Interviewer: The target is an archaeal rhodanese domain-containing protein, with this sequence: MQNIEYEEALAVAKQNGKKLVWLGSEPTDYIRSLLDLEEEVIEAADPMEMLNAPKEELLKYEGSVLVCYHGNTSAFVSEMIKDKHGIETFNLKGGITSIVGEIF

The starting nanobody, numbered sequentially along its chain, is: QVQLVESGGGLVQAGGSLRLSCAASGSISSLRNVGWYRQAPGKQRELVAAIFDGGVIGYADSVKGRFTLSRDNAKNTVYLQMNSLKPEDTAVYYCNVYSTQSYWGQGTQVTVSS

This is the structural model for those sequences.
């Protein structure tokens, strides 16, 4: 699992041909608006589903940046899919609260 | 040093209930990312219930409505209340806590007879 700062996150995902992956329960439209992001740079995923998914369903996340509220769930998911399947992802350190403050 | 101790497993008839406990050592002061996994003989370990950031609780579809995950921060303990148990719930249940790395308990056997 590799932690990254927000300043790098969009560029790293783009370099890898991937997106930011939102793991929280709010709709991506809301998160995209909070972060002033284009629609095509963020998508949603369910952390329960990811943690139980077979490798072939998770390959699409290789090189993605996982994002949650505080950076704990996304770090957990990133570590687990690396340990189980060798899939490498980045974790947004501190989650969205590191960018917009505590609003939830 | 981090230690997780599961308890509360046992043999129960179908339709019955069990409550699993996972007690974390005092060095884990925050149970922010906790999961219960189970592994039946010959199967891969699966996540059945978890607490995520913001206190969001998720359940696998196979247990939704029957299992309830809860947390007692004062006791540094996580619980899994398992109701309406079915024979397919038979497995070793493991507690997992993420705190800078993953920690696993030893597992507790749950056996559901018909």
């Amino acid at each position: 699992m590799q932690n990254i700062e927000y300043e790098e996150a969009l560029a790293v995902a783009k370099q890898n041909g991937k997106k930011l992956v939102w793991l929280g329960s709010e709709p991506t439209d809301y998160i995209r608006s909070l972060l002033d992001l284009e629609e095509e740079v963020i998508e949603a995923a369910d952390p329960m589903e990811m943690l139980n998914a077979p490798k072939e369903e998770l390959l699409k996340y290789e090189g993605s940046v996982l994002v949650c509220y505080h950076g704990n769930t996304s770090a957990f998911v990133s570590e687990m899919i690396k340990d189980k399947h060798g899939i490498e992802t980045f974790n947004l350190k501190g989650g969205i609260t590191s960018i917009v403050g505590e609003i939830f | 040093q981090v230690q997780l101790v599961e308890s509360g497993g046992g043999l129960v008839q179908a339709g019955g209930s069990l409550r699993l406990s996972c007690a974390a050592s005092g060095s884990i002061s925050s149970l922010r990312n906790v999961g219960w996994y189970r592994q039946a003989p010959g199967k891969q370990r699966e996540l059945v219930a978890a607490i995520f950031d913001g206190g969001v609780i998720g359940y696998a579809d196979s247990v939704k409505g029957r299992f309830t995950l809860s947390r007692d921060n004062a006791k540094n303990t996580v619980y899994l209340q398992m109701n309406s148990l079915k024979p397919e719930d038979t497995a070793v249940y493991y507690c997992n806590v993420y705190s800078t790395q993953s920690y696993w308990g030893q597992g507790t056997q749950v056996t559901v007879s018909s």

Designer: Every structure and every effect on binding here comes from computation, with nothing measured in an experiment.

Interviewer: The first mutant is R32P+F52N+G58H. What do the original residues touch?

Designer: The binder's R32, in CDR1, grazes the target's H70 and N72. In CDR2, F52 rests against the target's P47, M48, L51 and T73, and G58 brushes M48. The mutant scores far below the starting design, which remains the parent. No reliable binding pose emerges. Losing an aromatic ring from a largely hydrophobic patch is a plausible cause, but the three substitutions cannot be separated.

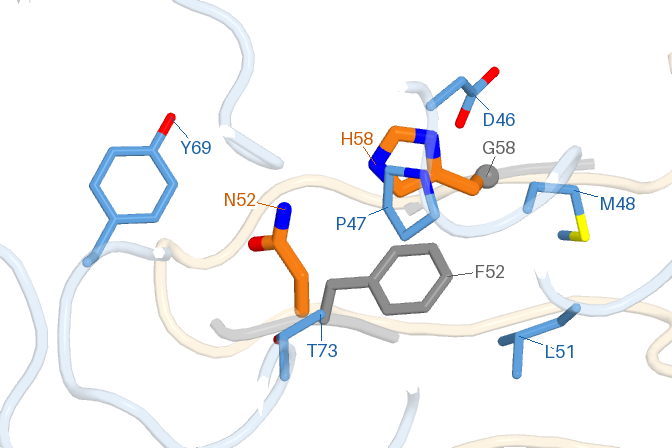
F52N and G58H are shown near the target's D46, P47, M48, L51, Y69 and T73, with old side chains gray, new ones orange and target residues blue. Only one of the repeated predictions is pictured each time, with dashes for its possible hydrogen bonds; the text follows the consensus of the predictions, so the two can differ.

Interviewer: What about G54D?

Designer: G54, in the binder's CDR2, has no consistent contact with the target. The substitution is predicted to leave binding essentially unchanged, so the parent stays. The aspartate hydrogen-bonds to the target's S25, including its backbone, and lies against Y69. Those contacts may only just repay the cost of drawing a charged group out of water.

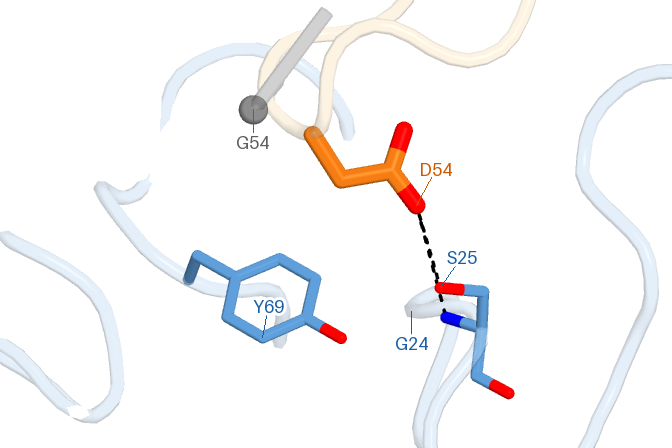
G54D is shown with the target's G24, S25 and Y69.

Interviewer: And R32D?

Designer: This reverses the charge of the CDR1 residue that skims the target's H70 and N72. It is expected to enhance affinity greatly, and the mutant becomes the parent. D32 makes no lasting contact with the target, so the contacts do not explain the gain.

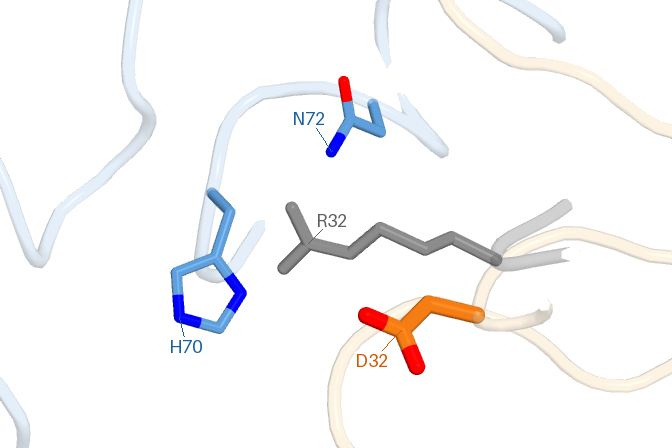
R32D is shown with the target's H70 and N72.

Interviewer: How does F52L+D53Y+G54I fare?

Designer: All three lie in CDR2. F52 covers the target's hydrophobic patch, and G54 just reaches its Y69. D53 sits against the target's C68, Y69, N72 and T73 and hydrogen-bonds to the backbone from H70 through T73. The combination is predicted to impair binding severely and is dropped.

The binder shifts, bringing its N33, Y37 and A50 onto the target's F76, while its framework L47 loses a backbone hydrogen bond to the target's N52. L52 touches M48 and F76, and I54 finds no steady partner. Y53 bonds to the target's L23 backbone but gives up the aspartate's network, which may be part of the cost.

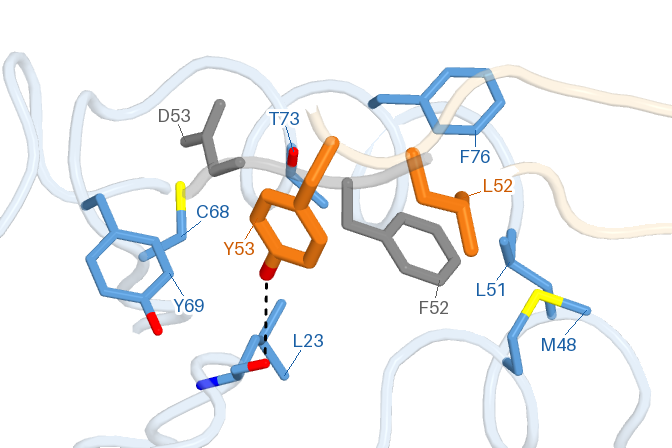
D53Y and F52L are shown with the target's L23, M48, L51, C68, Y69, T73 and F76.

Interviewer: What happens with N33S+F52Y+Y59F?

Designer: N33, in CDR1, leans on the target's N72 and hydrogen-bonds to T73. F52 fills its patch, and Y59, in CDR2, lightly touches the target's M48. This mutant scores well below the parent and is not kept. S33 retains a bond to T73 but leaves N72, and F59 still only grazes M48. Y52 bonds to the M48 backbone yet no longer packs against M48 or L51. Thinner packing could explain the drop, though no single substitution can be blamed.

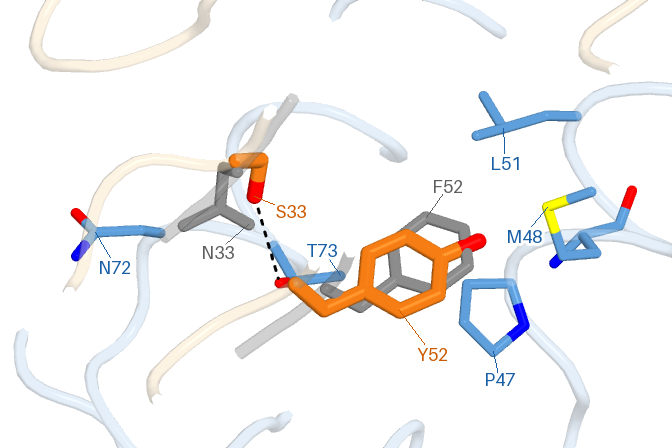
F52Y and N33S are shown with the target's P47, M48, L51, N72 and T73.

Interviewer: What does G58S do?

Designer: The binder's G58 makes only glancing contact with the target's M48. Serine is predicted to improve binding, and it joins R32D in the new parent. S58 nestles against M48. The binder's D53 also rearranges, gaining hydrogen bonds to the target's H70 and the Y69 backbone while losing its N72 packing and its bond to the T73 backbone. A small side chain probably fills space that glycine leaves empty.

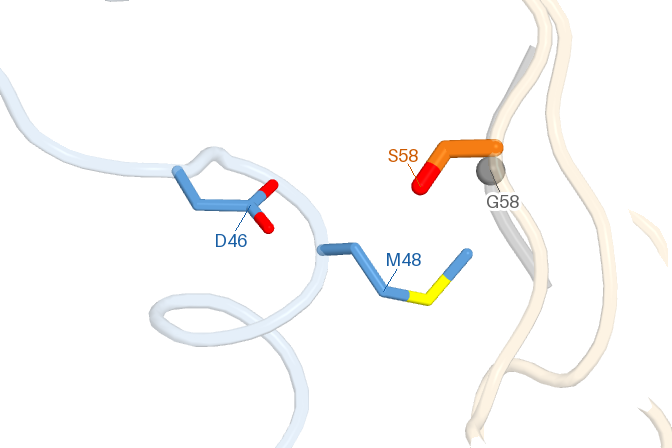
G58S is shown with the target's D46 and M48.

Interviewer: And F52T?

Designer: This replaces the binder's ring on the target's P47, M48, L51 and T73. It is expected to reduce affinity sharply, so the parent stands. The model cannot place the binder with confidence. Threonine is probably too small and polar to cover that surface.

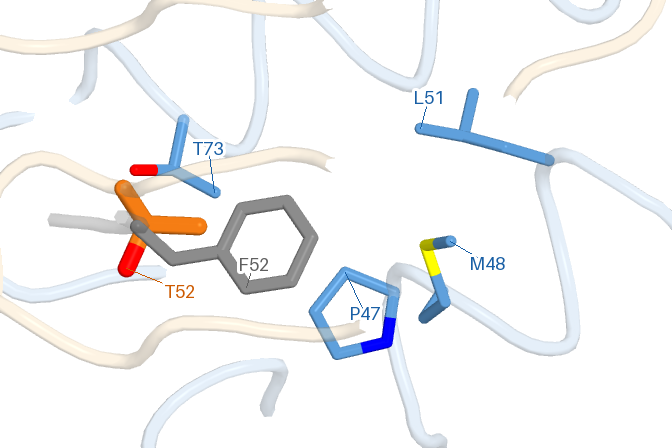
F52T is shown with the target's P47, M48, L51 and T73.

Interviewer: What about F52Y by itself?

Designer: That adds a hydroxyl to the same ring on the same patch. The mutant scores below the parent and is set aside. Y52 keeps the target's P47 and T73 and bonds to the M48 backbone, but again loses packing with M48 and L51. The binder's D53 also reverses much of its recent rearrangement. The new hydrogen bond seems a poor trade for hydrophobic contact.

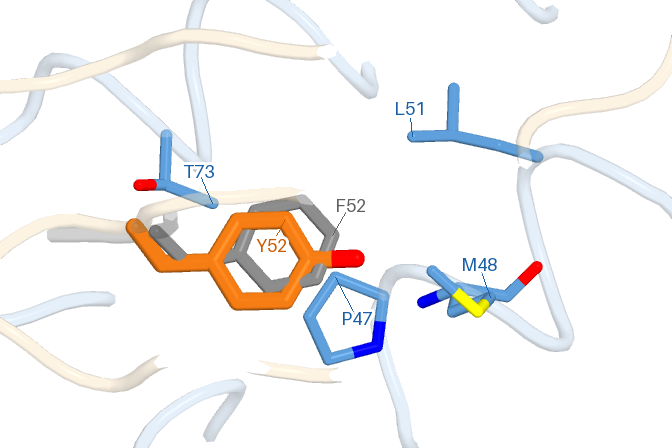
F52Y is shown with the target's P47, M48, L51 and T73.

Interviewer: How does S58I turn out?

Designer: The binder's S58 rests on the target's M48. Isoleucine is predicted to impair binding heavily, and serine stays. No dependable pose is found. A hydrophobic residue might seem a natural partner for methionine, but the space may be too tight for a bulky, branched one.

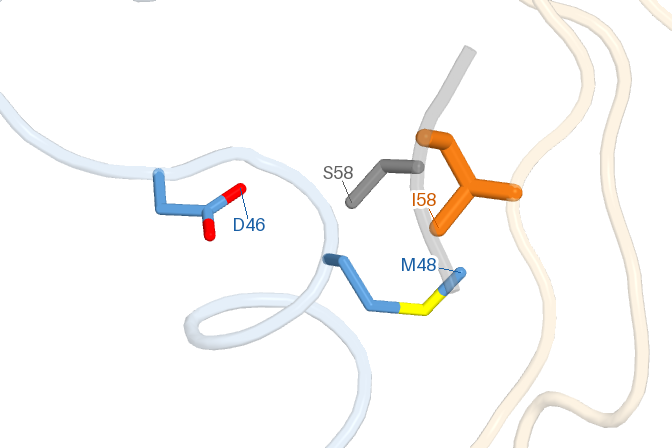
S58I is shown with the target's D46 and M48.

Interviewer: What about N96D?

Designer: N96, in the binder's CDR3, lies against the target's F76. The mutant scores far below the parent and is discarded. D96 has no steady contact, the binder's Y98 comes away from the target's N72 and A75, and N33 loses a hydrogen bond to T73. Aspartate has nearly the shape of asparagine, so the likely problem is a negative charge beside a nonpolar ring.

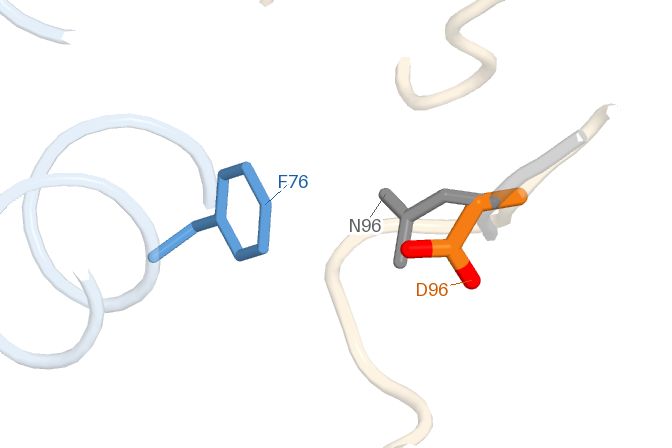
N96D is shown with the target's F76.

Interviewer: And Y59M?

Designer: The binder's Y59 only brushes the target's M48. Affinity is expected to stay about level, and the parent keeps its tyrosine. Methionine makes the same faint contact, which suggests this position is peripheral.

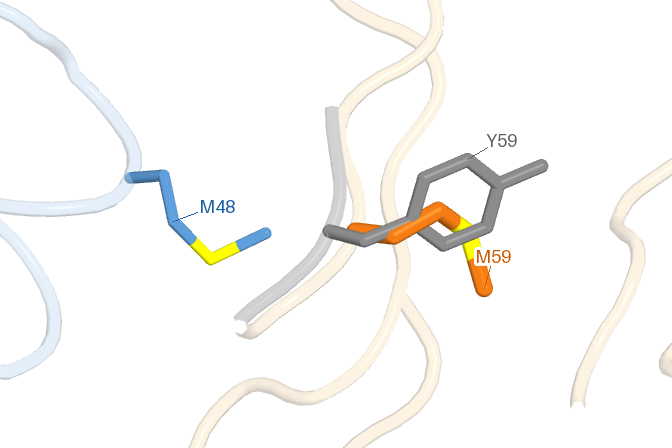
Y59M is shown with the target's M48.

Interviewer: What comes of G54S+S58L+Y98I?

Designer: The binder's G54 skims the target's Y69 and H70, and S58 meets M48. Y98, in CDR3, spreads over the target's N72, A75 and F76. Together the substitutions are expected to reduce affinity greatly, and none is kept. There is no trustworthy pose to inspect. Leucine may crowd position 58, as isoleucine seems to, but losing the ring at 98 could matter too.

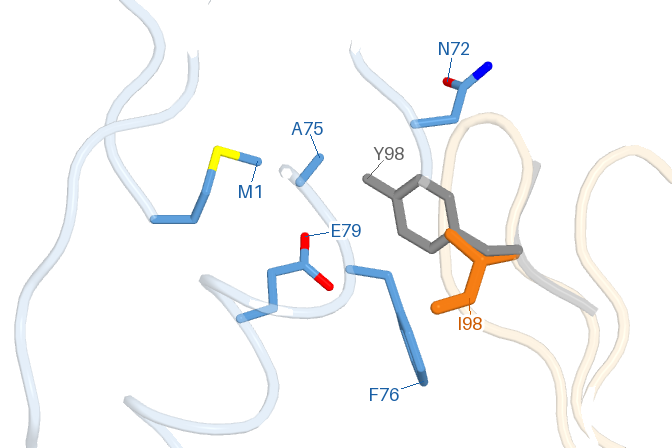
Y98I is shown with the target's M1, N72, A75, F76 and E79, with the mutant laid onto the parent's pose.

Interviewer: How about F52S?

Designer: Here a very small side chain replaces the binder's phenylalanine on the target's P47, M48, L51 and T73. The prediction is that binding is badly impaired, so F52 stays. Serine only just reaches T73, and the binder's N33 and D53 lose hydrogen bonds. The ring probably both covers the patch and holds its neighbors in position.

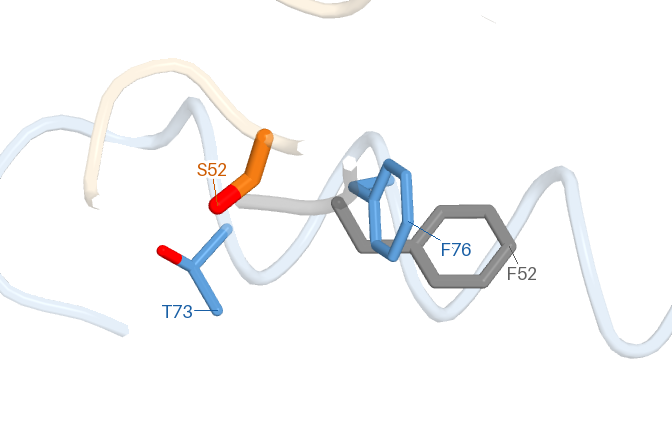
F52S is shown with the target's T73 and F76, with the parent laid onto the mutant's pose.

Interviewer: What does D53N do?

Designer: In this parent, the binder's D53 packs against the target's C68, Y69 and H70. It hydrogen-bonds to the backbone from Y69 through N72, and also to H70 and T73. The mutant falls far below the parent in score and is rejected. N53 touches Y69 and bonds to T73, but the bonds along the loop backbone disappear. A carboxylate can accept hydrogen bonds from several backbone NH groups at once, and a neutral amide is probably a poor replacement.

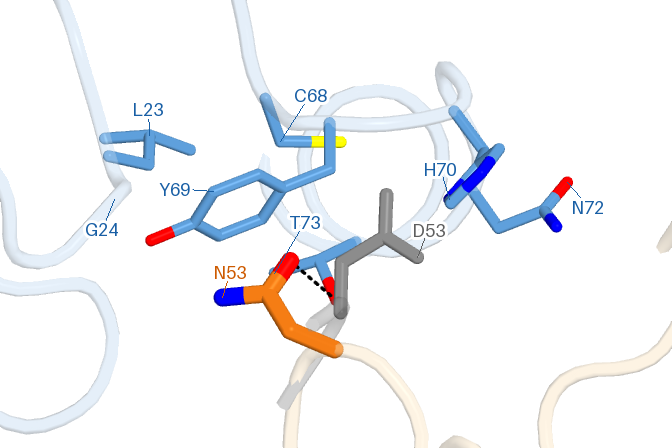
D53N is shown with the target's L23, G24, C68, Y69, H70, N72 and T73.

Interviewer: And N33V+F52W+G54D?

Designer: The binder's N33 hydrogen-bonds to the target's T73, F52 occupies the hydrophobic patch, and G54 grazes Y69 and H70. This combination is expected to enhance affinity, and it becomes the parent.

V33 trades hydrogen bonds for packing against the target's N72, T73 and F76. W52 keeps all of phenylalanine's partners, and D54 rests on Y69. The binder's L31 gains contact with H70 and a backbone bond to N72, while D53 moves off C68 and Y69. Fuller nonpolar packing may account for the gain. G54D alone makes little difference in an earlier parent, but that does not settle which substitution helps here.

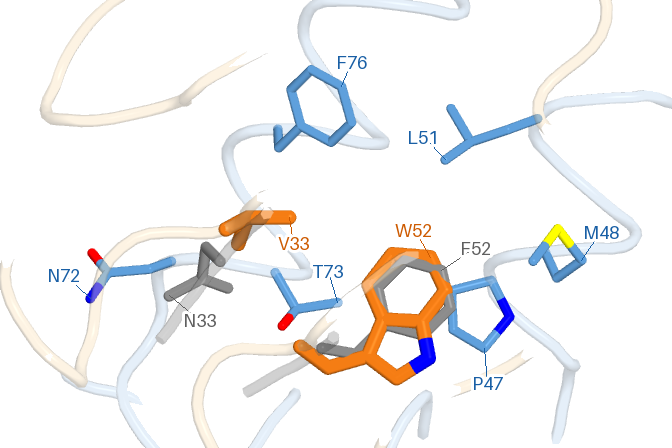
F52W and N33V are shown with the target's P47, M48, L51, N72, T73 and F76.

Interviewer: What about D53N+D54Q+Y59V?

Designer: The binder's D53 bonds to the target's backbone from H70 through T73, D54 lies on Y69, and Y59 brushes M48. The mutant is predicted to impair binding strongly, so the parent holds. Q54 and V59 keep the old contacts and W52 gains the target's F76, but N53 bonds only to T73. Given the result for D53N alone, the lost carboxylate is the likeliest cause.

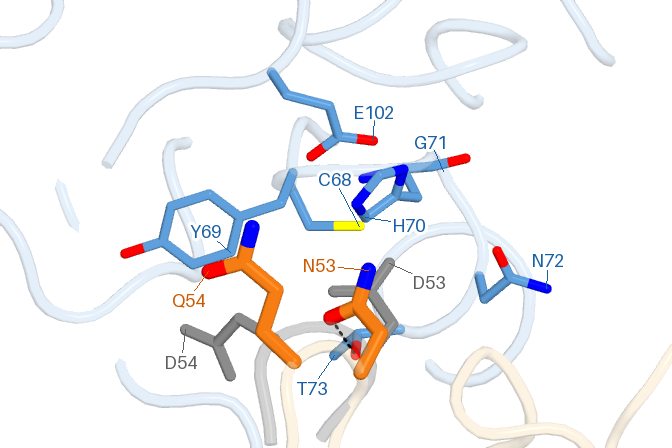
D53N and D54Q are shown with the target's C68, Y69, H70, G71, N72, T73 and E102.

Interviewer: Which design is best overall?

Designer: The one carrying R32D+N33V+F52W+G54D+G58S, which scores far above the start and has a confidently modelled interface. Its sequence is: QVQLVESGGGLVQAGGSLRLSCAASGSISSLDVVGWYRQAPGKQRELVAAIWDDGVISYADSVKGRFTLSRDNAKNTVYLQMNSLKPEDTAVYYCNVYSTQSYWGQGTQVTVSS

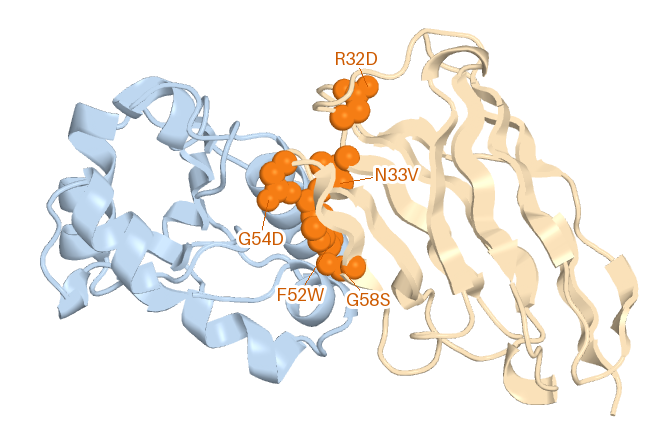
The whole final complex is shown with the target pale blue, the binder pale orange and the side chains that differ from the start as orange spheres.

Interviewer: What does this target want from a binder?

Designer: The predictions favor a large, nonpolar aromatic at binder position 52, phenylalanine or tryptophan, over the target's P47, M48, L51 and T73. Beside it they favor aspartate at 53, bonded to the target's backbone from H70 through T73. Position 58 suits a small serine against M48, and framework L47 also packs against M48 and L51.

Around the target's F76, the best design uses uncharged side chains: V33, N96 and Y98. Its Y98 also bonds to the target's E79, and framework W104 rests on M80. Aspartate is preferred to arginine at binder position 32 for reasons the contacts leave open, while 54 and 59 appear more forgiving.

The predictions argue against small polar residues or tyrosine at 52, losing the carboxylate at 53, bulk at 58 and a negative charge at 96.